# Mutations in a nanobody directed at a cold-shock protein

Target, a cold-shock protein: MANGTVKFFNQDKGFGFITPDDGGQDVFVHVSAVQGSTPLRDGQKVSYDLGQDRKTGKSKAENVRAI

Starting nanobody (VHH): QVQLQESGGGLVQAGGSLRLSCAASGSTVEGNIMTWYRQAPGKQREWVATMLDAGKIHYASSVEGRFTLSRDNAKNTVYLQMNSLKPEDTAVYYCNLMEGDDDYWGQGTQVTVSS

Folding the sequences together gives this model.
Amino acid sequence: MANGTVKFFNQDKGFGFITPDDGGQDVFVHVSAVQGSTPLRDGQKVSYDLGQDRKTGKSKAENVRAI
Amino acid sequence: QVQLQESGGGLVQAGGSLRLSCAASGSTVEGNIMTWYRQAPGKQREWVATMLDAGKIHYASSVEGRFTLSRDNAKNTVYLQMNSLKPEDTAVYYCNLMEGDDDYWGQGTQVTVSS
Repeated sequence: MANGTVKFFNQDKGFGFITPDDGGQDVFVHVSAVQGSTPLRDGQKVSYDLGQDRKTGKSKAENVRAI
Repeated sequence: QVQLQESGGGLVQAGGSLRLSCAASGSTVEGNIMTWYRQAPGKQREWVATMLDAGKIHYASSVEGRFTLSRDNAKNTVYLQMNSLKPEDTAVYYCNLMEGDDDYWGQGTQVTVSS
């Protein structure tokens, strides 16, 4: 659905942020939303679906894949 | 229970500075992950800056070089020093504390930057 670049991903805490390619707002990503076994790294290009956290309504990335 | 209280917002001219505070109770800012978000009318909450539990700090590209995140463990408070403010920085600023899988949010403080 969307493409972006990982701004940072902290392996120990299991989260980071993605900067969208289209110049939109940076998007939260949790490790549980990452597809496959390859860890995300800073600067990694990804595809993802835009979703929302049910508790807060904050945007978050879902189905995140390295590309 | 964890509570967060933001303060320090206000009206400021473009090019000016503000310092936001987020005081925590029921948990500590040290050892947890502290994040500032902001939300302008009609937009989703935008990430601003994160301080990891060990003190490493990351900034969104839109604010890097202008904003500085810090903490005072004795006061259980994090600060966001905002310099060179632009009208585009106008938003409600929210403090977030992540403790394990749980997110805690404050009620926000309004920052308005006039041109």

The site lies mainly on the target's strands, where Phe8, Phe15 and Phe17 offer an aromatic surface, accompanied by the positively charged Lys7, Lys58 and, on a loop, Lys13. In the starting nanobody, Ile33, Leu52, His58 and Met98 of the complementarity-determining regions (CDRs) meet these rings, as do framework Tyr37 and Trp47. Binder Asp53, Glu64 and Asp103 form salt bridges with target Lys13, Lys7 and Lys58, respectively.

Numbering is sequential along each chain, not by an antibody scheme, and residues below belong to the binder unless assigned to the target. All structures, and every gain, loss or lack of change in binding, are computed rather than measured. Each trial modifies the current lead, the best design up to that point.

## Trial 1: Gly31Ala and Ile33Pro

In the model, Gly31Ala and Ile33Pro render the binder far stickier toward the target. In CDR1, Ala31 makes a backbone hydrogen bond to target Lys13 where glycine had no lasting contact, and Pro33 rests against target Lys13 and Phe15 as isoleucine did. Thr50 also reaches target Phe8, and the Tyr59 backbone bonds to target Lys7. Both mutations restrict the backbone and may steady the loop, but their shares cannot be separated. Both are carried forward.

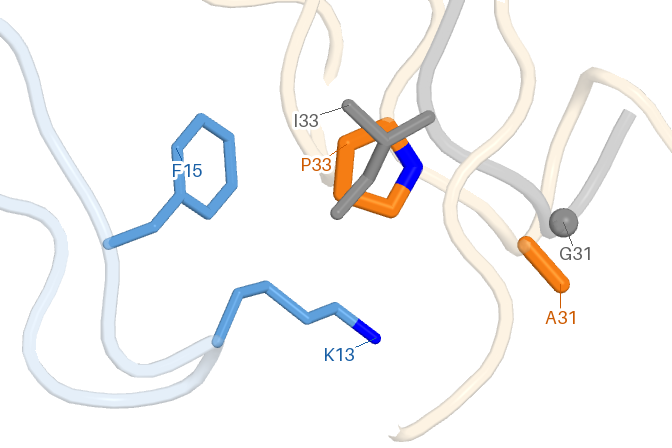
Gly31Ala and Ile33Pro, with old side chains in gray, new ones in orange, and target Lys13 and Phe15 in blue. Throughout, dashed lines are the polar contacts of just the one model drawn; the text follows the consensus of the predictions, so the two can differ.

## Trial 2: Pro33Ile and Asp103Glu

If Pro33Ile and Asp103Glu are made, predicted binding goes down. Ile33 still touches target Lys13 and Phe15, and Glu103 in CDR3 keeps the salt bridge to target Lys58. Framework Gln44 and Arg45 gain contacts, while those just acquired by Thr50 and Tyr59 disappear. A less constrained CDR1 may seat the binder differently, although neither mutation is isolated here. The current lead stands.

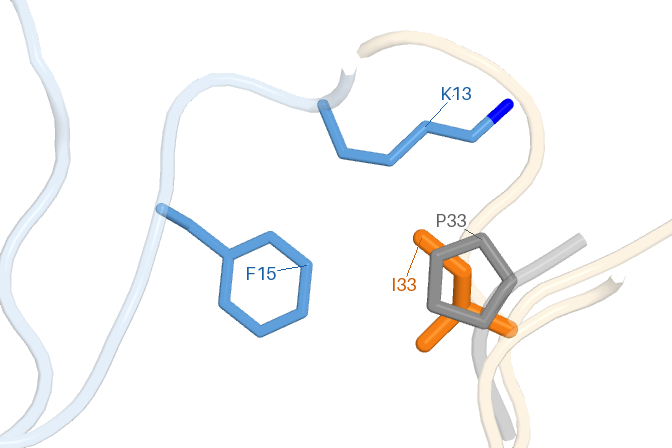
Pro33Ile beside target Lys13 and Phe15.

## Trial 3: Pro33Asp and Met98Ile

Pro33Asp with Met98Ile: a much worse binder, by prediction. Asp33 retains proline's contacts and adds a salt bridge to target Lys13, but Ile98 in CDR3 loses methionine's hold on target Phe15 and Phe28. The shorter, branched side chain may fail to reach the rings, and removing proline may also cost. The added salt bridge does not rescue the pair, which is dropped.

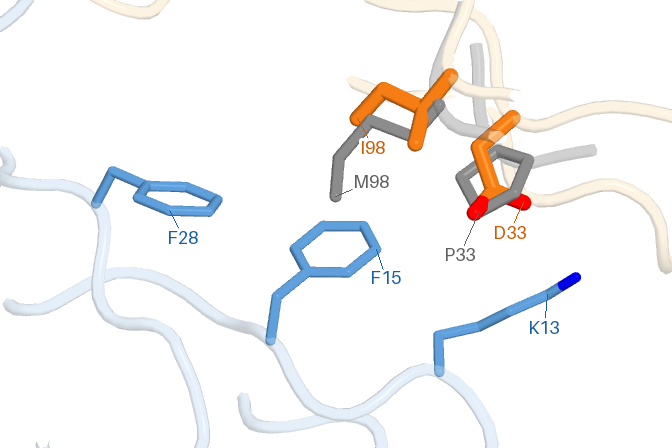
Pro33Asp and Met98Ile with target Lys13, Phe15 and Phe28.

## Trial 4: Asp103Gly

As modelled, Asp103Gly leaves the binder about as sticky as before. Glycine gives up the salt bridge to target Lys58, but also removes a negative charge near target Asp53. Neighbouring Asp102 takes over both relationships, and Asp101 meets target His30, suggesting that this acidic loop can compensate. The current lead keeps Asp103.

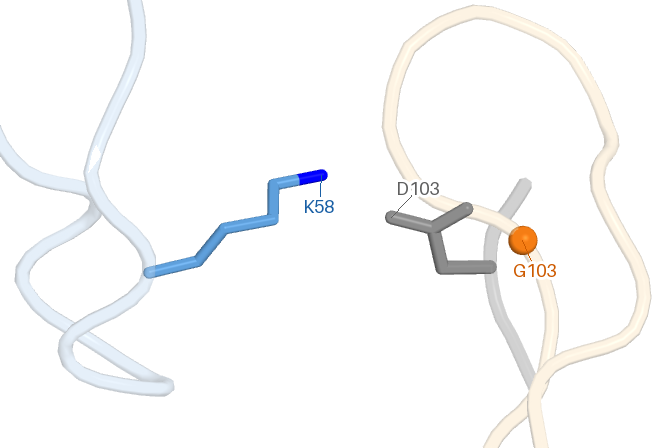
Asp103Gly near target Lys58.

## Trial 5: Thr50Asp

With Thr50Asp, predicted binding falls sharply. Thr50 in CDR2 lies against target Phe8 and Phe15, whereas the mutant cannot be placed reliably on the target, so its contacts are unknown. The cost of stripping water from a carboxylate beside nonpolar rings is a plausible cause. Threonine stays.

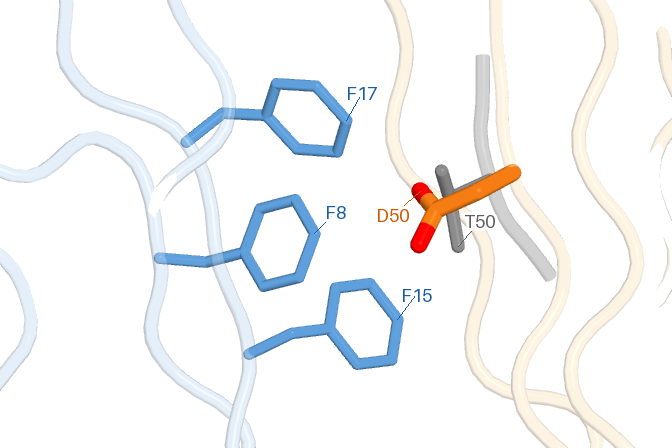
Thr50Asp with target Phe8, Phe15 and Phe17.

## Trial 6: Asp103Ser

Asp103Ser: essentially no change in computed binding. Serine makes no persistent contact, while framework Arg45 comes to touch target Thr56. Losing the attraction to target Lys58 may be offset by relief of the repulsion from target Asp53. The mutation is not adopted.

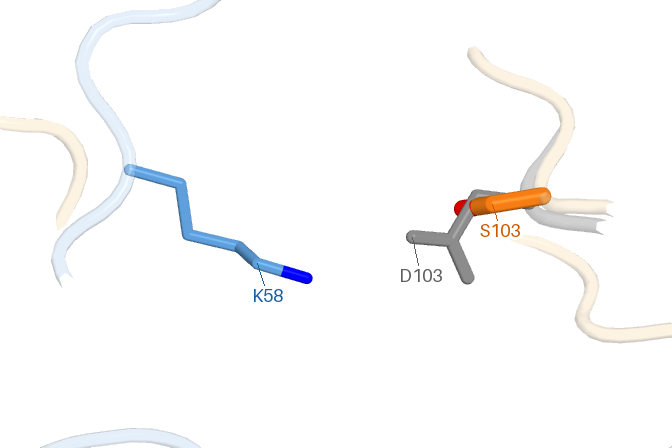
Asp103Ser near target Lys58.

## Trial 7: Leu52Phe

In the model, Leu52Phe makes the binder stickier. Leucine at this CDR2 position touches target Asn10 and Phe15; phenylalanine keeps both and extends to target Phe8 and Lys13. The larger ring probably covers the aromatic surface more fully, outweighing the loss of the Thr50 contact with target Phe8 and the Tyr59 bond to target Lys7. This design becomes the current lead.

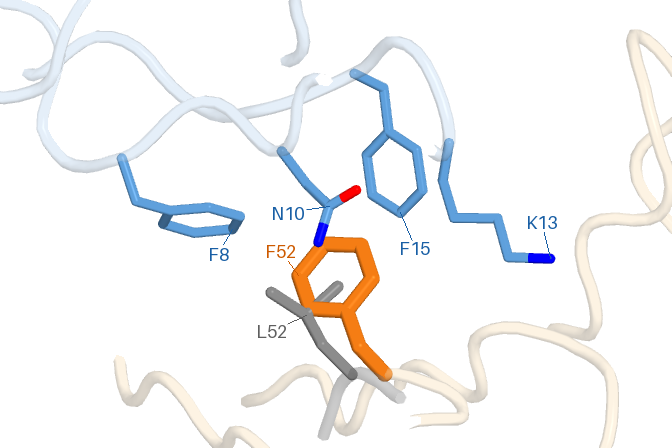
Leu52Phe among target Phe8, Asn10, Lys13 and Phe15.

## Trial 8: Phe52Leu and Asp101Ser

If Phe52Leu and Asp101Ser are introduced, binding is expected to go down. Leu52 withdraws from target Phe8 and Lys13, and Ser101 lacks the hydrogen bond that aspartate makes to target His30. The earlier Thr50 and Tyr59 contacts return. Given the preceding trial, losing the ring could suffice to explain the decline, leaving the effect of Ser101 uncertain. Neither is kept.

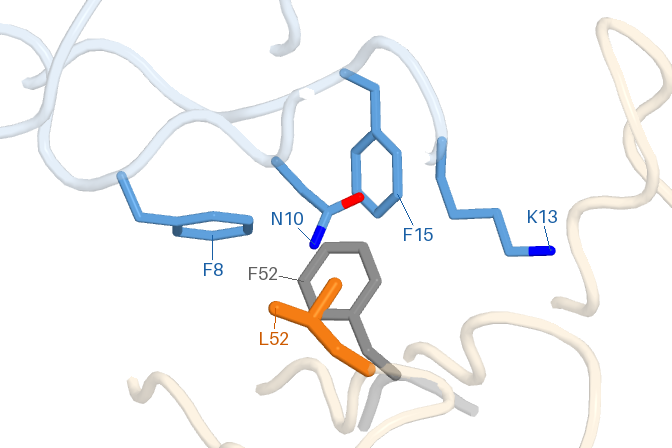
Phe52Leu with target Phe8, Asn10, Lys13 and Phe15.

## Trial 9: Phe52Tyr and Asp103Ser

Phe52Tyr with Asp103Ser: a far weaker predicted binder. Tyr52 holds target Phe8 and Asn10 but releases target Lys13 and Phe15, and Ser103 forfeits the salt bridge to target Lys58. Binder Asp53 also parts from target Lys13, and Asp101 from target His30. The damage thus appears to span CDR2 and CDR3, and the pair is discarded.

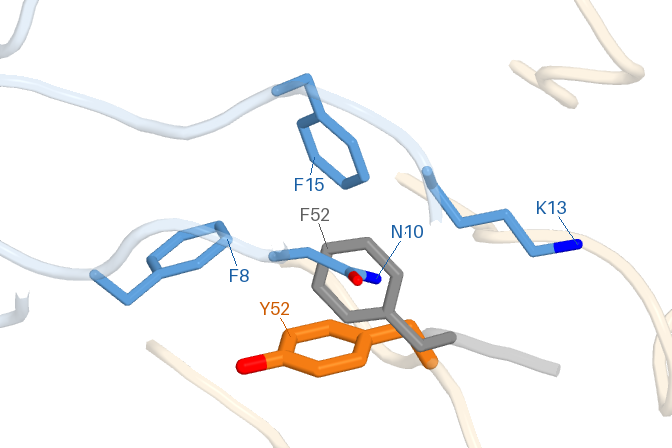
Phe52Tyr with target Phe8, Asn10, Lys13 and Phe15.

## Trial 10: Ala31Val

By computation, Ala31Val makes the binder neither appreciably more nor less sticky. Valine preserves the hydrogen bond to target Lys13. Because that is a backbone bond, a modestly larger side chain probably matters little. Ala31 remains in the current lead.

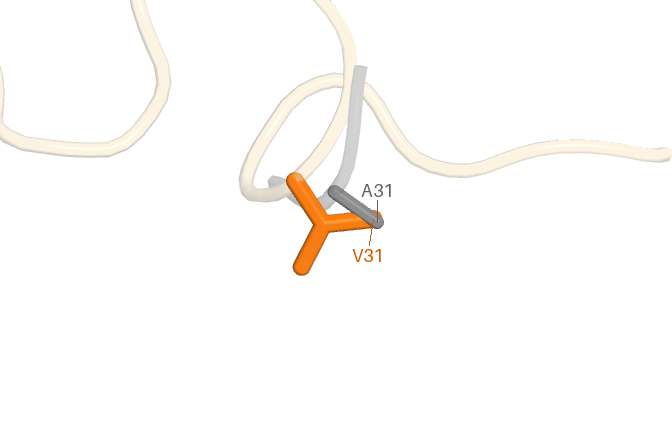
Ala31Val, with no target residue near enough to be drawn.

## Trial 11: Tyr59Ile

When Tyr59Ile is made, predicted binding goes down. Both residues at this CDR2 position only graze target Lys7, so the contacts do not explain the decline. Tyrosine is retained.

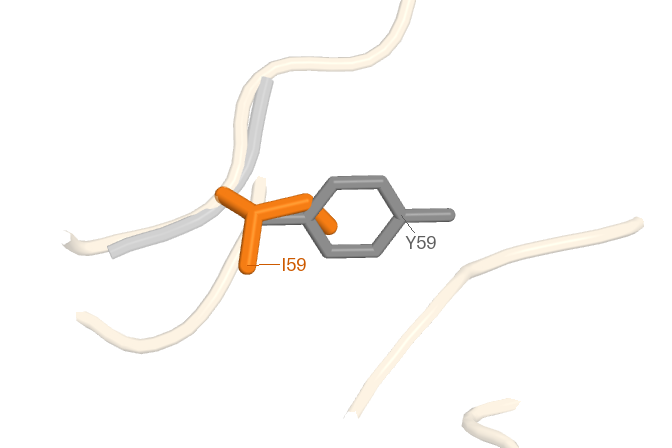
Tyr59Ile, with no target residue within drawing range.

## Trial 12: His58Asn

His58Asn: a worse binder in the model. Asparagine in CDR2 still touches target Phe8, as histidine does. Its small amide may be a poorer partner for that ring than the aromatic imidazole, although the contact itself persists. His58 stays.

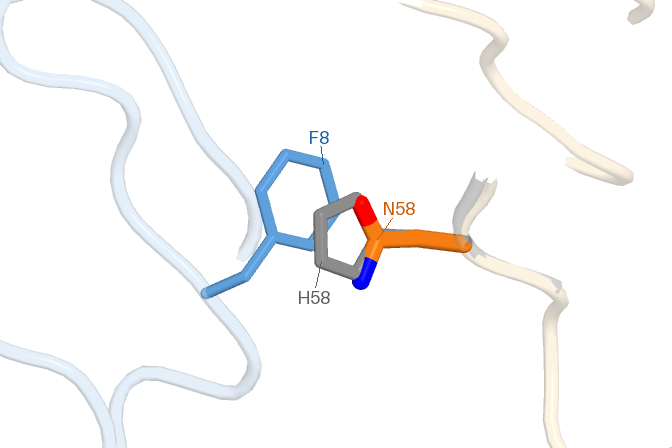
His58Asn against target Phe8.

## Trial 13: Phe52Tyr

On its own, Phe52Tyr is predicted to render the binder less sticky. The ring again loses target Lys13 and Phe15, and the links from binder Asp53 to target Lys13 and Asp101 to target His30 again break, despite regained Thr50 and Tyr59 contacts. Accommodating the hydroxyl may displace the ring. The loss is smaller than in trial 9, suggesting that Asp103Ser carries a cost alongside Tyr52. Phe52 is kept.

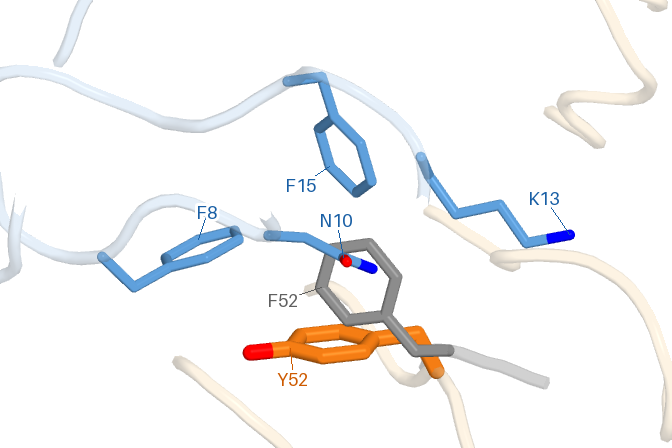
Phe52Tyr beside target Phe8, Asn10, Lys13 and Phe15.

## Trial 14: Thr50Leu

If Thr50Leu is made, computed binding drops steeply. Leucine touches target Phe8 as well as Phe15, but Tyr37 loses target Phe17, Trp47 loses target Phe8, and binder Asp53 loses its salt bridge. The extra bulk may wedge its neighbours away from the target, so hydrophobicity alone seems insufficient here. The current lead is unchanged.

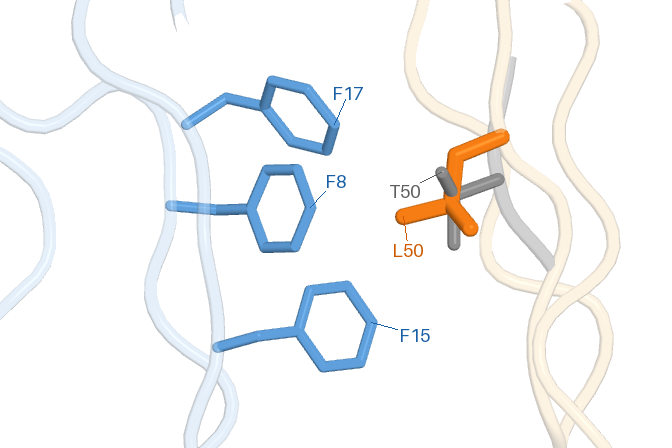
Thr50Leu with target Phe8, Phe15 and Phe17.

## Trial 15: Asp53Val

Asp53Val: a much poorer binder, as modelled. The salt bridge from CDR2 to target Lys13 gives way to a glancing contact, and Asp101 no longer bonds to target His30. Valine cannot pair with the lysine's charge, which probably accounts for much of the loss. Aspartate is retained.

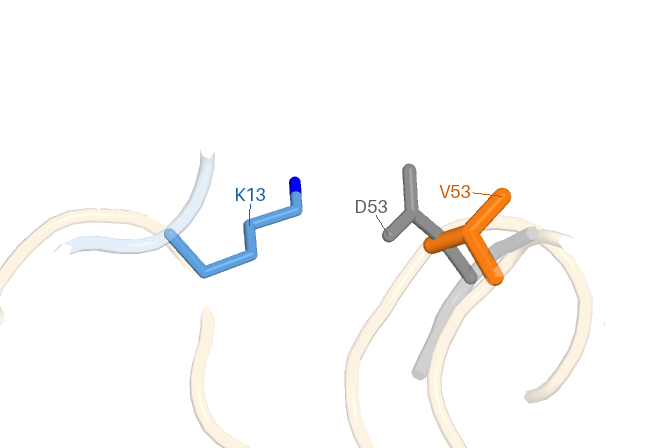
Binder Asp53Val beside target Lys13.

## Trial 16: His58Ser

In the model, His58Ser renders the binder far less sticky. Serine still contacts target Phe8; Tyr59 regains its bond to target Lys7, while Asp101 loses its bond to target His30. Together with the milder decline for asparagine, this suggests that shrinking residue 58 progressively uncovers the target ring. Histidine again stays.

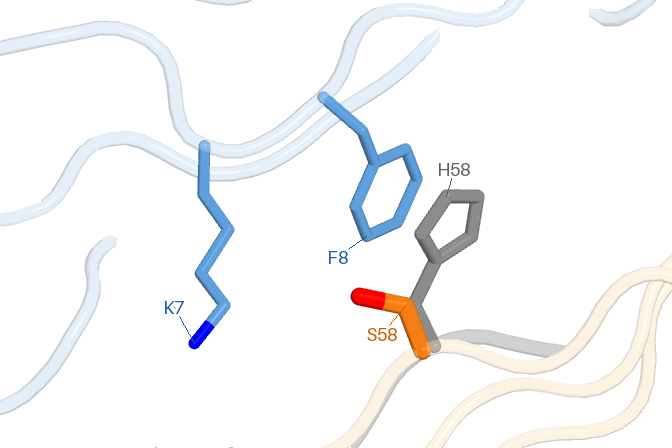
His58Ser with target Lys7 and Phe8.

## Trial 17: Asp101Tyr and Asp103Asn

With Asp101Tyr and Asp103Asn, predicted binding goes down greatly. The aspartates supply a hydrogen bond to target His30 and a salt bridge to target Lys58, respectively, and the mutant has no dependable binding geometry. Removing two negative charges, adding a bulky ring, or both could be responsible. Neither mutation is carried forward.

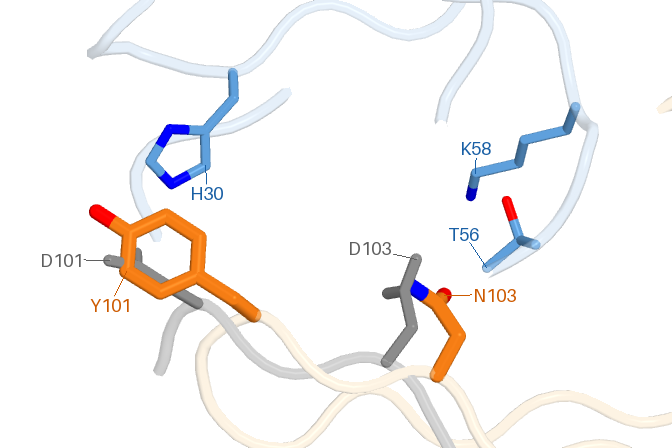
Asp101Tyr and Asp103Asn with target His30, Thr56 and Lys58.

## Trial 18: Pro33His

Pro33His: a far worse binder, by prediction. Proline fits against target Lys13 and Phe15, but the histidine variant's placement is too uncertain to assign contacts. Histidine is larger and leaves the backbone freer, and either property might disturb CDR1. Proline is kept.

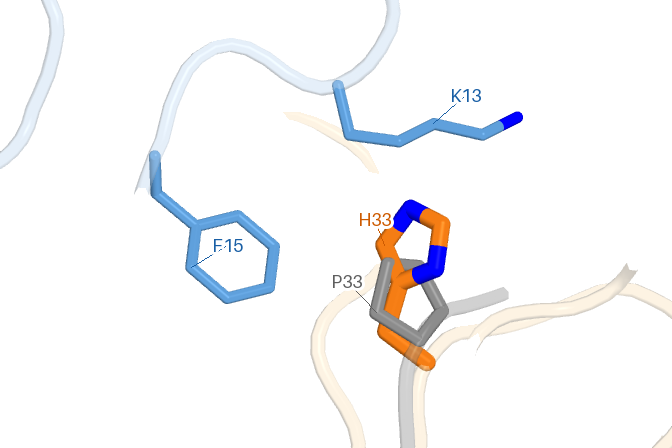
Pro33His beside target Lys13 and Phe15.

## Trial 19: Asp103Glu

As computed, Asp103Glu renders the binder stickier. Glutamate preserves the salt bridge to target Lys58, although it lies near the like charge of target Asp53. Its extra methylene may allow better pairing geometry, but no new favorable contact explains the gain. The result suggests that Pro33Ile caused the decline in trial 2, though that design also had Leu52. Glu103 is adopted.

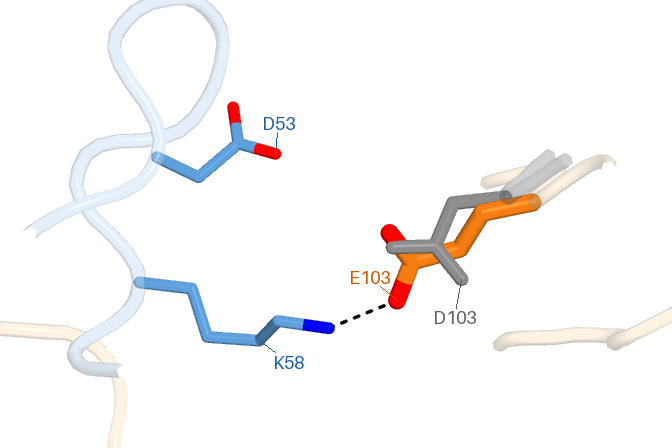
Asp103Glu with target Asp53 and Lys58.

## The design with Gly31Ala, Ile33Pro, Leu52Phe and Asp103Glu

The best design overall carries these four mutations. It is predicted to bind far better than the starting nanobody, and its interface is modelled with confidence.

Final sequence: QVQLQESGGGLVQAGGSLRLSCAASGSTVEANPMTWYRQAPGKQREWVATMFDAGKIHYASSVEGRFTLSRDNAKNTVYLQMNSLKPEDTAVYYCNLMEGDDEYWGQGTQVTVSS

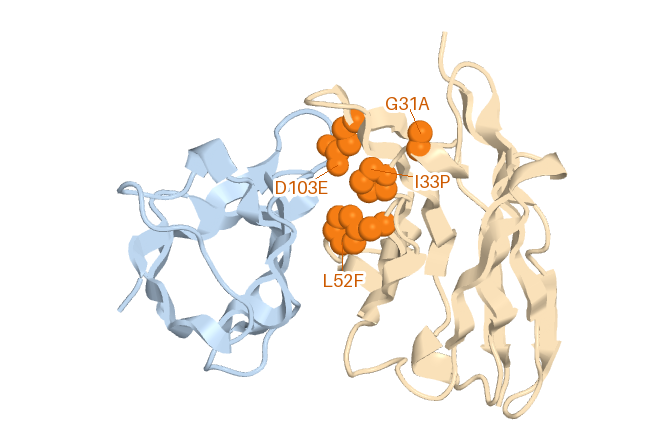
The whole final complex, with the target in pale blue, the binder in pale orange, and side chains that differ from the start as orange spheres.

## What the target wants from a binder

The predictions favor closely fitted cover for the target's aromatic surface: phenylalanine at 52 spanning target Phe8 and Phe15, a histidine ring at 58, and a small, uncharged threonine at 50. Met98 reaches target Phe15 and Phe28, although it is never varied alone. Framework Tyr37, Trp47 and Trp105 extend the interface but are untested. In CDR1, the favored combination is proline at 33 with alanine or valine at 31.

Around this core, the predictions favor acidic partners for the target's lysines. Binder Asp53 opposite target Lys13 appears especially important. Position 103, opposite target Lys58, tolerates glycine or serine in the Leu52 design, while glutamate improves on aspartate in the Phe52 design.

They disfavor negative charge or added bulk at 50, tyrosine or leucine at 52, valine at 53, smaller residues at 58, histidine at 33 and isoleucine at 59. A new contact is not enough in itself: several variants gain one while losing others, and are predicted to bind less well.